The target is an OmpR/PhoB-type domain-containing protein from Pseudomonas.

Target sequence: MASNIPPWLQVNDLQPSETLRILNRIAAGAGHLAFSDLHLDPACREVSCDGRRIILKATSCRLLVALIVNPEQIVSRSALFEAVWGIHFDPGTKVLEVQLSYLRKVLVALGCSVRIHTHRGIGLSLHAQR

Starting nanobody, numbered sequentially along the chain: EVQLVESGGGLVQAGESLRLSCAASGSIASAISAGWYRQPPGKQREGVAAILGDGTTLYAESVKGRFAISKANAKNTVYLQMNSLRPEDTAVYYCKVFNERGAYWGQGTQVTVSS

The two are predicted to dock like this:
Amino acid sequence: MASNIPPWLQVNDLQPSETLRILNRIAAGAGHLAFSDLHLDPACREVSCDGRRIILKATSCRLLVALIVNPEQIVSRSALFEAVWGIHFDPGTKVLEVQLSYLRKVLVALGCSVRIHTHRGIGLSLHAQR
Amino acid sequence: EVQLVESGGGLVQAGESLRLSCAASGSIASAISAGWYRQPPGKQREGVAAILGDGTTLYAESVKGRFAISKANAKNTVYLQMNSLRPEDTAVYYCKVFNERGAYWGQGTQVTVSS
Repeated sequence: MASNIPPWLQVNDLQPSETLRILNRIAAGAGHLAFSDLHLDPACREVSCDGRRIILKATSCRLLVALIVNPEQIVSRSALFEAVWGIHFDPGTKVLEVQLSYLRKVLVALGCSVRIHTHRGIGLSLHAQR
Repeated sequence: EVQLVESGGGLVQAGESLRLSCAASGSIASAISAGWYRQPPGKQREGVAAILGDGTTLYAESVKGRFAISKANAKNTVYLQMNSLRPEDTAVYYCKVFNERGAYWGQGTQVTVSS
């Protein structure tokens, strides 16, 4: 079951109180998530590319799940705070940016084509380079 | 399943303090976050404060410097210390815990701040 994502799922459209619950259920389905050359097994928090593998911290794994389920779409900051921490307010701090910085280092270390774009004041998107 | 019960609400005068407690029926030590939300009369529920699993505390701008969130894992309890209360802090206050299984809410406790 490489993708157990509901066909209707758009992370930005989820009710704030449901986002973490729904994403956790997708991850608990023992599903394999993929985009381009990046593969994620959320159950063990393992991300891989071309045989290279890294175990993510739980917080960073939740961030990547939120992005990889809607690849190439901007996931809003509010949806990310809900998905990562289950809070539905933007605290005006850099807690999201810290997780982003860690995850970017992981993607570089994996040598994959996938990168995270920041849309300042709006959100994040996952995309593949050429 | 985690059940949450808030206490410590009441009627107070502007400038006074209250401490809210949220007793959980299960462990909160591994919670992703715990927090406080409030619903002012006739308004939507809004975030007040949160404490993350690593101990990081987060606040809405309107309460920063006046309110302090904390938790005691040994007591499975989340606290909100509310100082320098204002009439606009009048609301039903709800405790929320997020963990790997989902979100859990308390029933709410009324806080009324009169001028």

All structures here are computed, so read every effect on binding as a prediction, not a measurement.

Does the design with lysine in place of the binder's Leu58 hold on to the target more tightly?

Result: Seemingly not; its predicted grip loosens sharply. In the starting design, this CDR2 leucine rests against Pro91 in a target loop. With lysine, no reliable binding arrangement emerges, perhaps because a charged side chain is a poor partner for proline's nonpolar ring. The starting design remains the incumbent, the best so far.

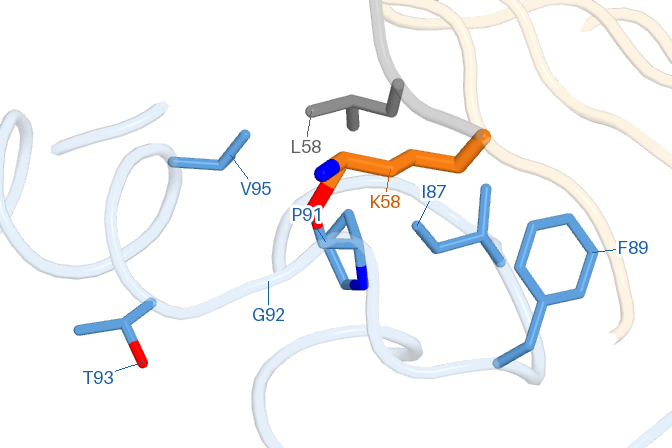
Lysine (orange) in place of the binder's Leu58 (gray), with target residues including Phe89, Pro91 and Val95 in blue. Each close-up shows one of several predicted models, with close polar atoms joined by dashes; the discussion ignores those that don't recur across predictions.

What verdict would you give tryptophan in place of the binder's Leu58?

Result: Unfavourable; predicted binding goes down. Tryptophan keeps leucine's contact with the target's Pro91 and also reaches Phe89. The nanobody shifts, bringing its Tyr37 against the target's Phe89 and its Phe98 against Arg62. The added contacts bring no benefit, so the large ring may be forcing a poorer overall fit.

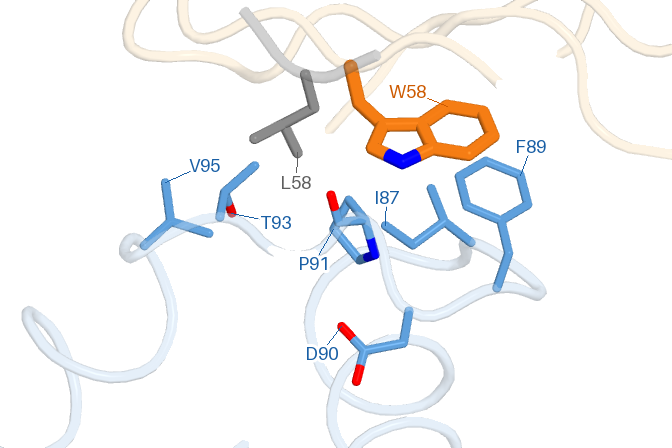
Tryptophan in place of Leu58, near the target's Phe89 and Pro91.

My budget only covers designs that improve binding. Does aspartate in place of the binder's Ile32 qualify?

Result: It doesn't; computed binding falls. This CDR1 isoleucine lies against the target's Arg62 and Trp85. Aspartate forms a salt bridge with Arg62 and touches Thr59, but leaves Trp85. Elsewhere, the binder's Ser33 and Leu52 gain contacts with the target's Trp85 and Val95 respectively, and its Lys96 pairs with Asp13, while its Ala50 loses Phe89. The new charge pairs apparently cannot repay the lost nonpolar packing.

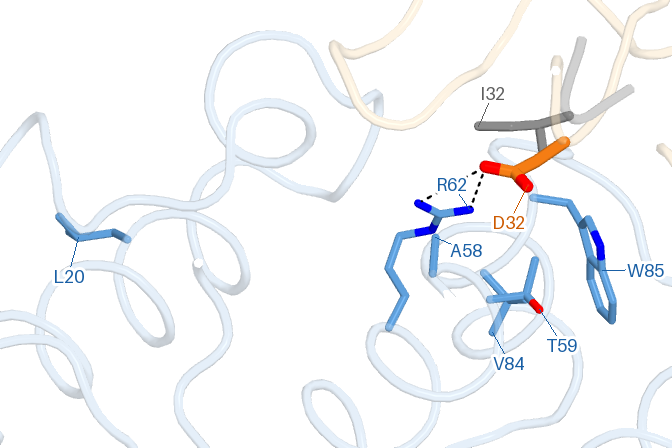
Aspartate in place of Ile32, near the target's Thr59, Arg62 and Trp85.

What does leucine in place of the binder's Arg101 do to the interaction?

Result: Nothing notable; the modelled interaction holds. Neither side chain makes a lasting contact with the target from this CDR3 position, which probably explains why losing the charge matters so little. The swap is not kept.

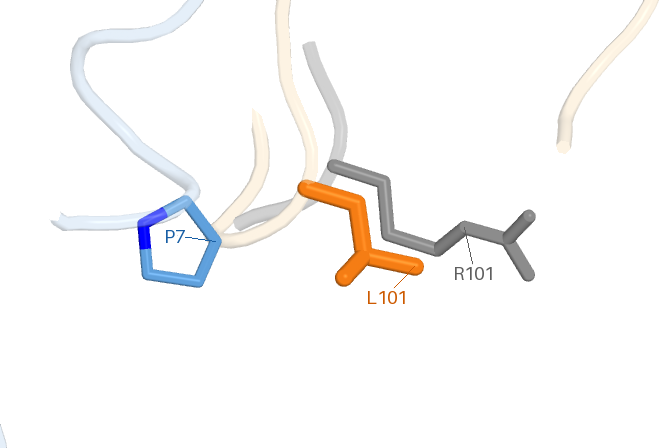
Leucine in place of Arg101, with the target's Pro7.

Is glutamate in place of the binder's Phe98 beneficial, detrimental or neutral?

Result: Detrimental, by prediction. This CDR3 phenylalanine sits against the target's Leu20 and Gly86. Glutamate keeps Gly86 but trades Leu20 for a salt bridge with Arg62, and the binder's Tyr37 gains a hydrogen bond to the Gly86 backbone. Stripping water from a carboxylate in this partly nonpolar spot may cost more than those bonds return.

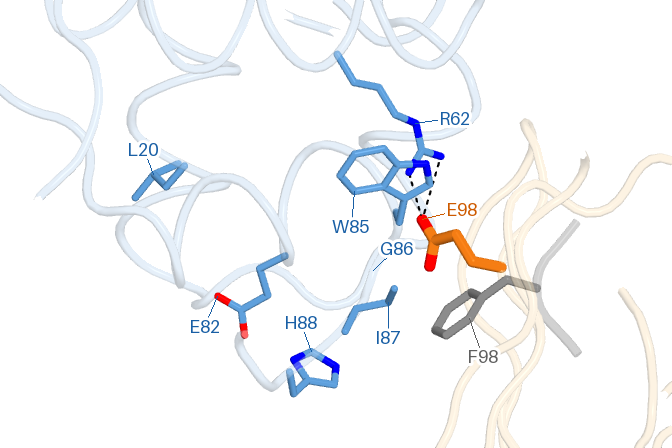
Glutamate in place of Phe98, near the target's Leu20, Arg62 and Gly86.

Does aspartate in place of the binder's Ser33 give a tighter hold on the target?

Result: Seemingly not; the computed hold is far weaker. Serine, in CDR1, forms a hydrogen bond to the backbone of the target's Trp85. The aspartate design has no dependable placement on the target. A small hydroxyl can approach a backbone closely, whereas a larger, charged group probably cannot fit the same way.

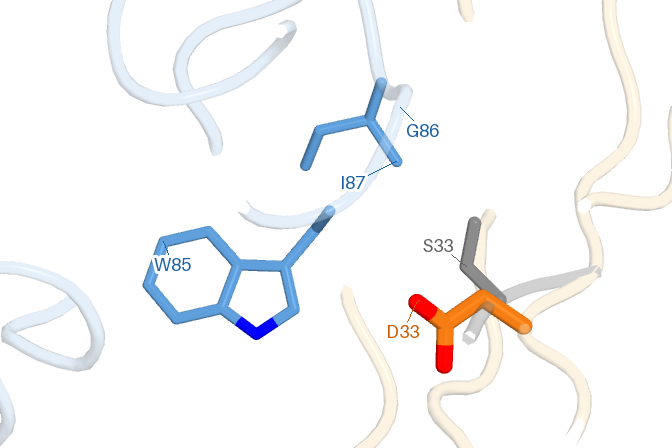
Aspartate in place of Ser33, overlaid on the earlier design's pose beside the target's Trp85, Gly86 and Ile87.

How would you judge leucine in place of the binder's Thr56?

Result: Unfavourable; binding is expected to drop. Threonine, in CDR2, only grazes the target's Val95, whereas leucine packs against it. Such a nonpolar pairing would ordinarily seem helpful, and the contacts do not explain the loss.

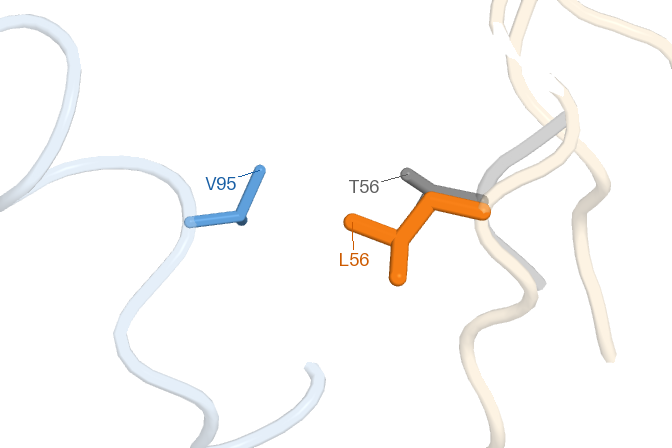
Leucine in place of Thr56, beside the target's Val95.

If only stronger binders make the cut, does arginine in place of the binder's Ile32 qualify?

Result: It doesn't; predicted binding falls steeply. Isoleucine's fit against the target's Arg62 and Trp85 gives way to a complex that cannot be modelled with confidence. Repulsion from Arg62 could be why arginine fares worse than aspartate, but both results suggest a preference for an uncharged, nonpolar side chain.

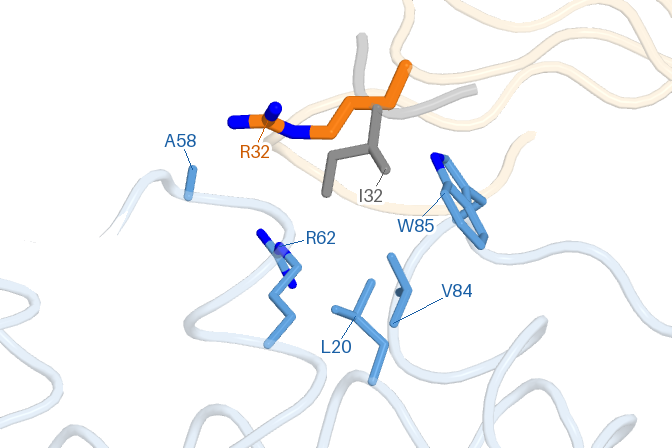
Arginine in place of Ile32, with the target's Leu20, Arg62 and Trp85.

What effect does isoleucine in place of the binder's Leu52 have on the interaction?

Result: It tightens the modelled interaction. Both side chains lie against the target's Trp85 from CDR2, so the contacts alone do not account for the gain. Isoleucine branches closer to the backbone and may sit more snugly on the aromatic ring. This design becomes the incumbent, and Ile52 is carried forward.

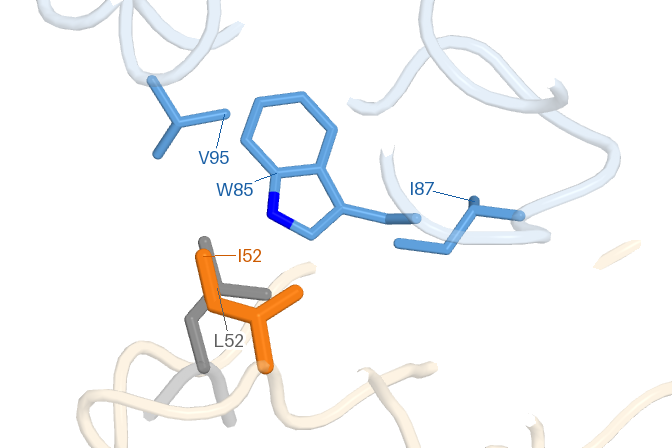
Isoleucine in place of Leu52, near the target's Trp85, Ile87 and Val95.

Which label suits threonine in place of the binder's Glu100: beneficial, detrimental or neutral?

Result: Neutral, as computed. Glutamate has no persistent partner at this CDR3 position. The threonine design adds a backbone-to-backbone hydrogen bond with the target's Trp8, which does not involve the new side chain and seems to add little. The incumbent keeps Glu100.

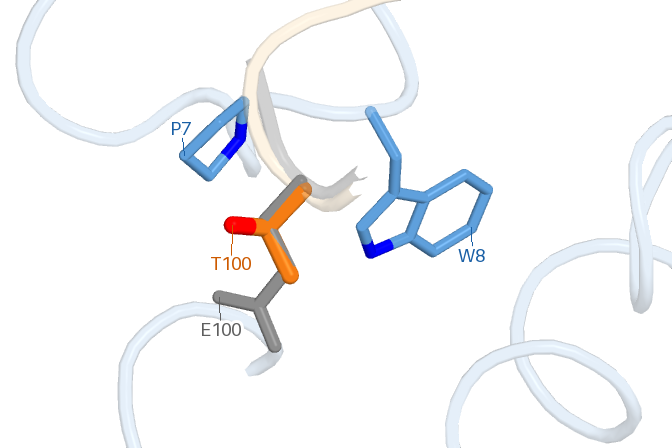
Threonine in place of Glu100, with the target's Pro7 and Trp8.

Does the design with serine in place of the binder's Gly102 grip the target more firmly?

Result: Seemingly not; its predicted grip stays similar. Neither residue engages the target consistently from this part of CDR3, so the added hydroxyl has no evident partner. The binder's Phe98 picks up a contact with the target's Arg62, to no clear effect. The incumbent stands.

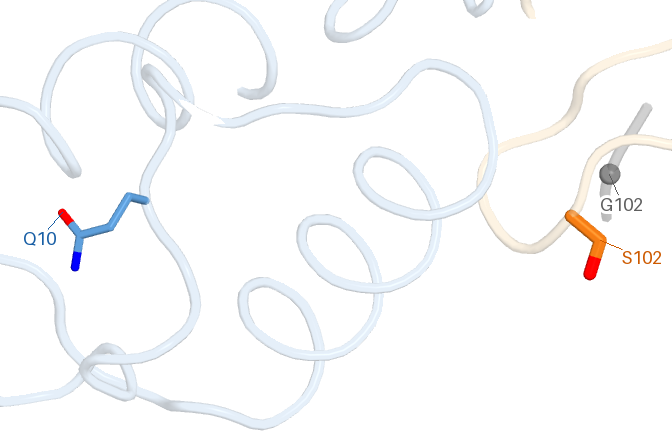
Serine in place of Gly102, with the target's Gln10.

What is the verdict on alanine in place of the binder's Phe98?

Result: Favourable; predicted binding goes up. In the incumbent, phenylalanine presses on the target's Trp85 and Gly86; alanine only brushes them, and the nanobody settles differently. Its Ile32 gains the target's Leu20, its Tyr37 gains Phe89, and its Glu100 backbone forms a hydrogen bond to Asn24. Meanwhile, its Ala50 and Leu58 lose the target's Ile87 and Thr93 respectively. Removing the ring may let the surrounding residues seat better, without the charge and length that glutamate brought. Ala98 joins Ile52 in the new incumbent.

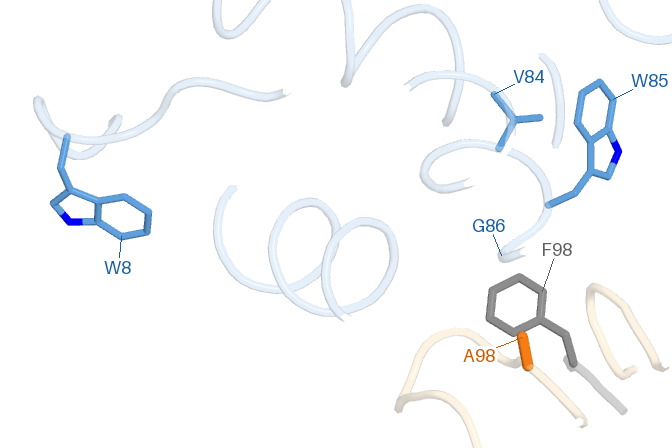
Alanine in place of Phe98, near the target's Trp85 and Gly86.

With Ala98 present, and a budget only for better binders, does threonine in place of the binder's Glu100 qualify?

Result: It qualifies; computed binding rises. Where glutamate offered a backbone hydrogen bond to the target's Asn24, threonine nestles against both Leu20 and Asn24 on a helix. The binder's Lys64 also gains a hydrogen bond to the backbone of the target's Pro91, and its Ala103 meets Ser17. The same swap was neutral earlier, so the shift that came with Ala98 probably brought this position within reach of a surface suited to a short, uncharged side chain. Thr100 is carried into the new incumbent.

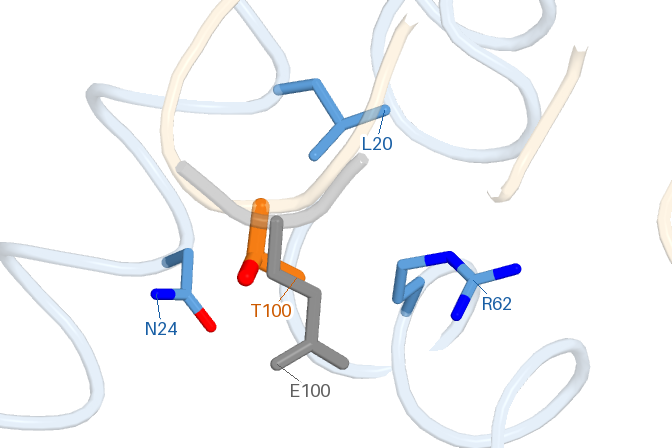
Threonine in place of Glu100, near the target's Leu20, Asn24 and Arg62.

How does threonine in place of the binder's Asn99 affect the interaction?

Result: Nothing notable happens; the predicted interaction holds. Both CDR3 residues merely skim the target's Leu20, probably too lightly for their difference in shape to count. Asn99 stays.

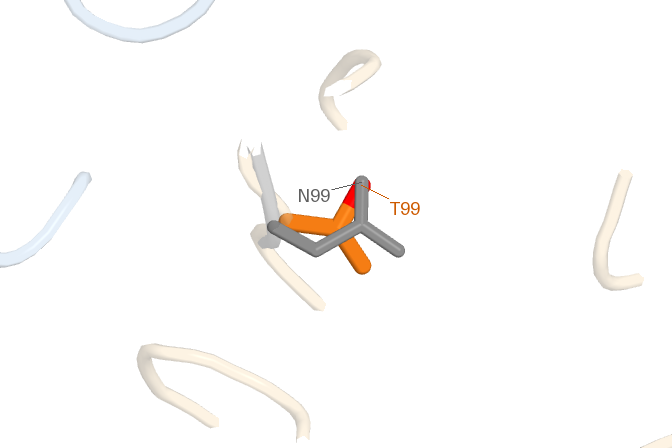
Threonine in place of Asn99, with no target residue close enough to be drawn.

Would you call arginine in place of the binder's Ser33 beneficial, detrimental or neutral?

Result: Strongly detrimental, in the prediction. Serine still bonds to the backbone of the target's Trp85 in the incumbent, but the arginine design finds no convincing way to dock. Since aspartate fares similarly, this site appears to need a small, neutral hydrogen-bonding group and to reject larger residues of either charge.

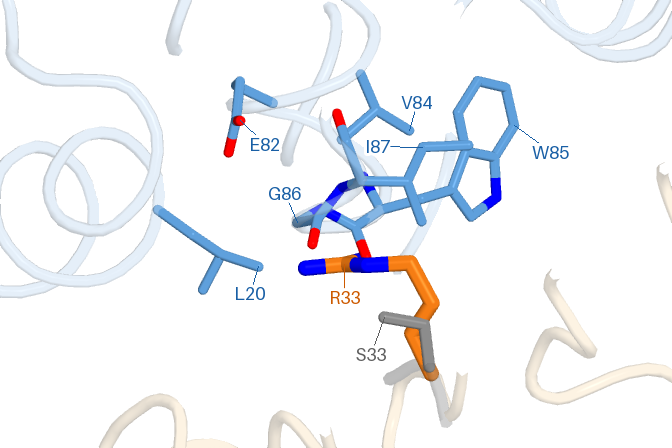
Arginine in place of Ser33, overlaid on the earlier design's pose near the target's Val84, Trp85 and Gly86.

Does serine in place of the binder's Arg101 make the design hold on more tightly?

Result: Seemingly not; the modelled hold is much the same. Arginine and serine each make only glancing contact with the target's Arg21, and separating the two positive charges brings no clear benefit. As with leucine, the position seems too peripheral to matter. Arg101 stays.

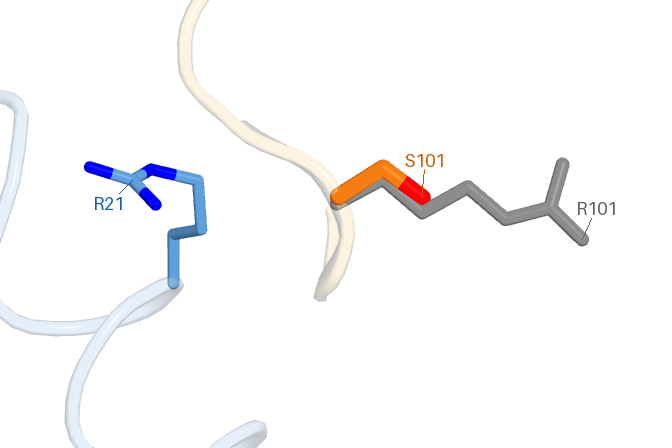
Serine in place of Arg101, beside the target's Arg21.

What verdict does serine in place of the binder's Ala50 earn?

Result: Very unfavourable; predicted binding drops a long way. Serine keeps this CDR2 alanine's contact with the target's Phe89, but the binder's Thr100 loses the target's Leu20 and its Ala103 loses Ser17. A hydroxyl may be poorly accommodated against the aromatic ring, disturbing the fit as far away as CDR3. The incumbent keeps Ala50.

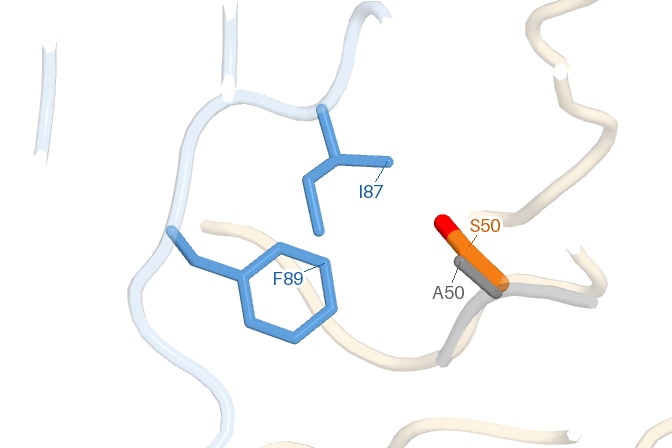
Serine in place of Ala50, beside the target's Ile87 and Phe89.

The best design overall has isoleucine in place of Leu52, alanine in place of Phe98 and threonine in place of Glu100. It is predicted to bind far better than the starting nanobody, with a confidently modelled interface.

Final sequence: EVQLVESGGGLVQAGESLRLSCAASGSIASAISAGWYRQPPGKQREGVAAIIGDGTTLYAESVKGRFAISKANAKNTVYLQMNSLRPEDTAVYYCKVANTRGAYWGQGTQVTVSS

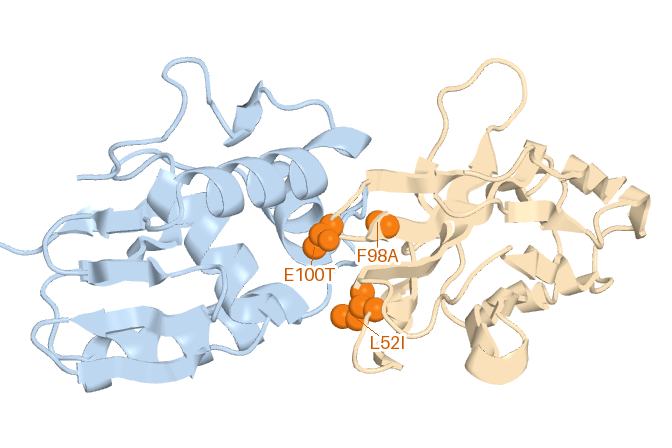
The whole final complex, with the target in pale blue, the binder in pale orange and the side chains that differ from the start as orange spheres.

So what does this target want from a binder?

The predictions favour compact, nonpolar side chains along the target's Trp85 and the loop that follows it. The binder's Ile32 covers Leu20, Arg62 and Trp85, its Ile52 meets Trp85, its Ala50 meets Phe89, and its Leu58 lies on Pro91 and Val95. In CDR3, they favour a small alanine at 98, against the target's Gly86, and, once that is present, threonine at 100, against Leu20 and Asn24.

Hydrogen bonds to the target's backbone complete the modelled interface: the binder's Ser33 to Trp85, Lys96 to Gly86, Tyr37 to His88 and Lys64 to Pro91. Of these, only Ser33 is tested by swaps, and its small hydroxyl looks worth preserving. Binder positions 99, 101 and 102 appear indifferent to the changes tried.

The predictions weigh against charged residues at binder positions 32 and 33, lysine or tryptophan at 58, glutamate at 98, serine at 50 and leucine at 56. Both designs that form a salt bridge to the target's Arg62 lose predicted binding, suggesting that a close fit matters more here than an added charge pair.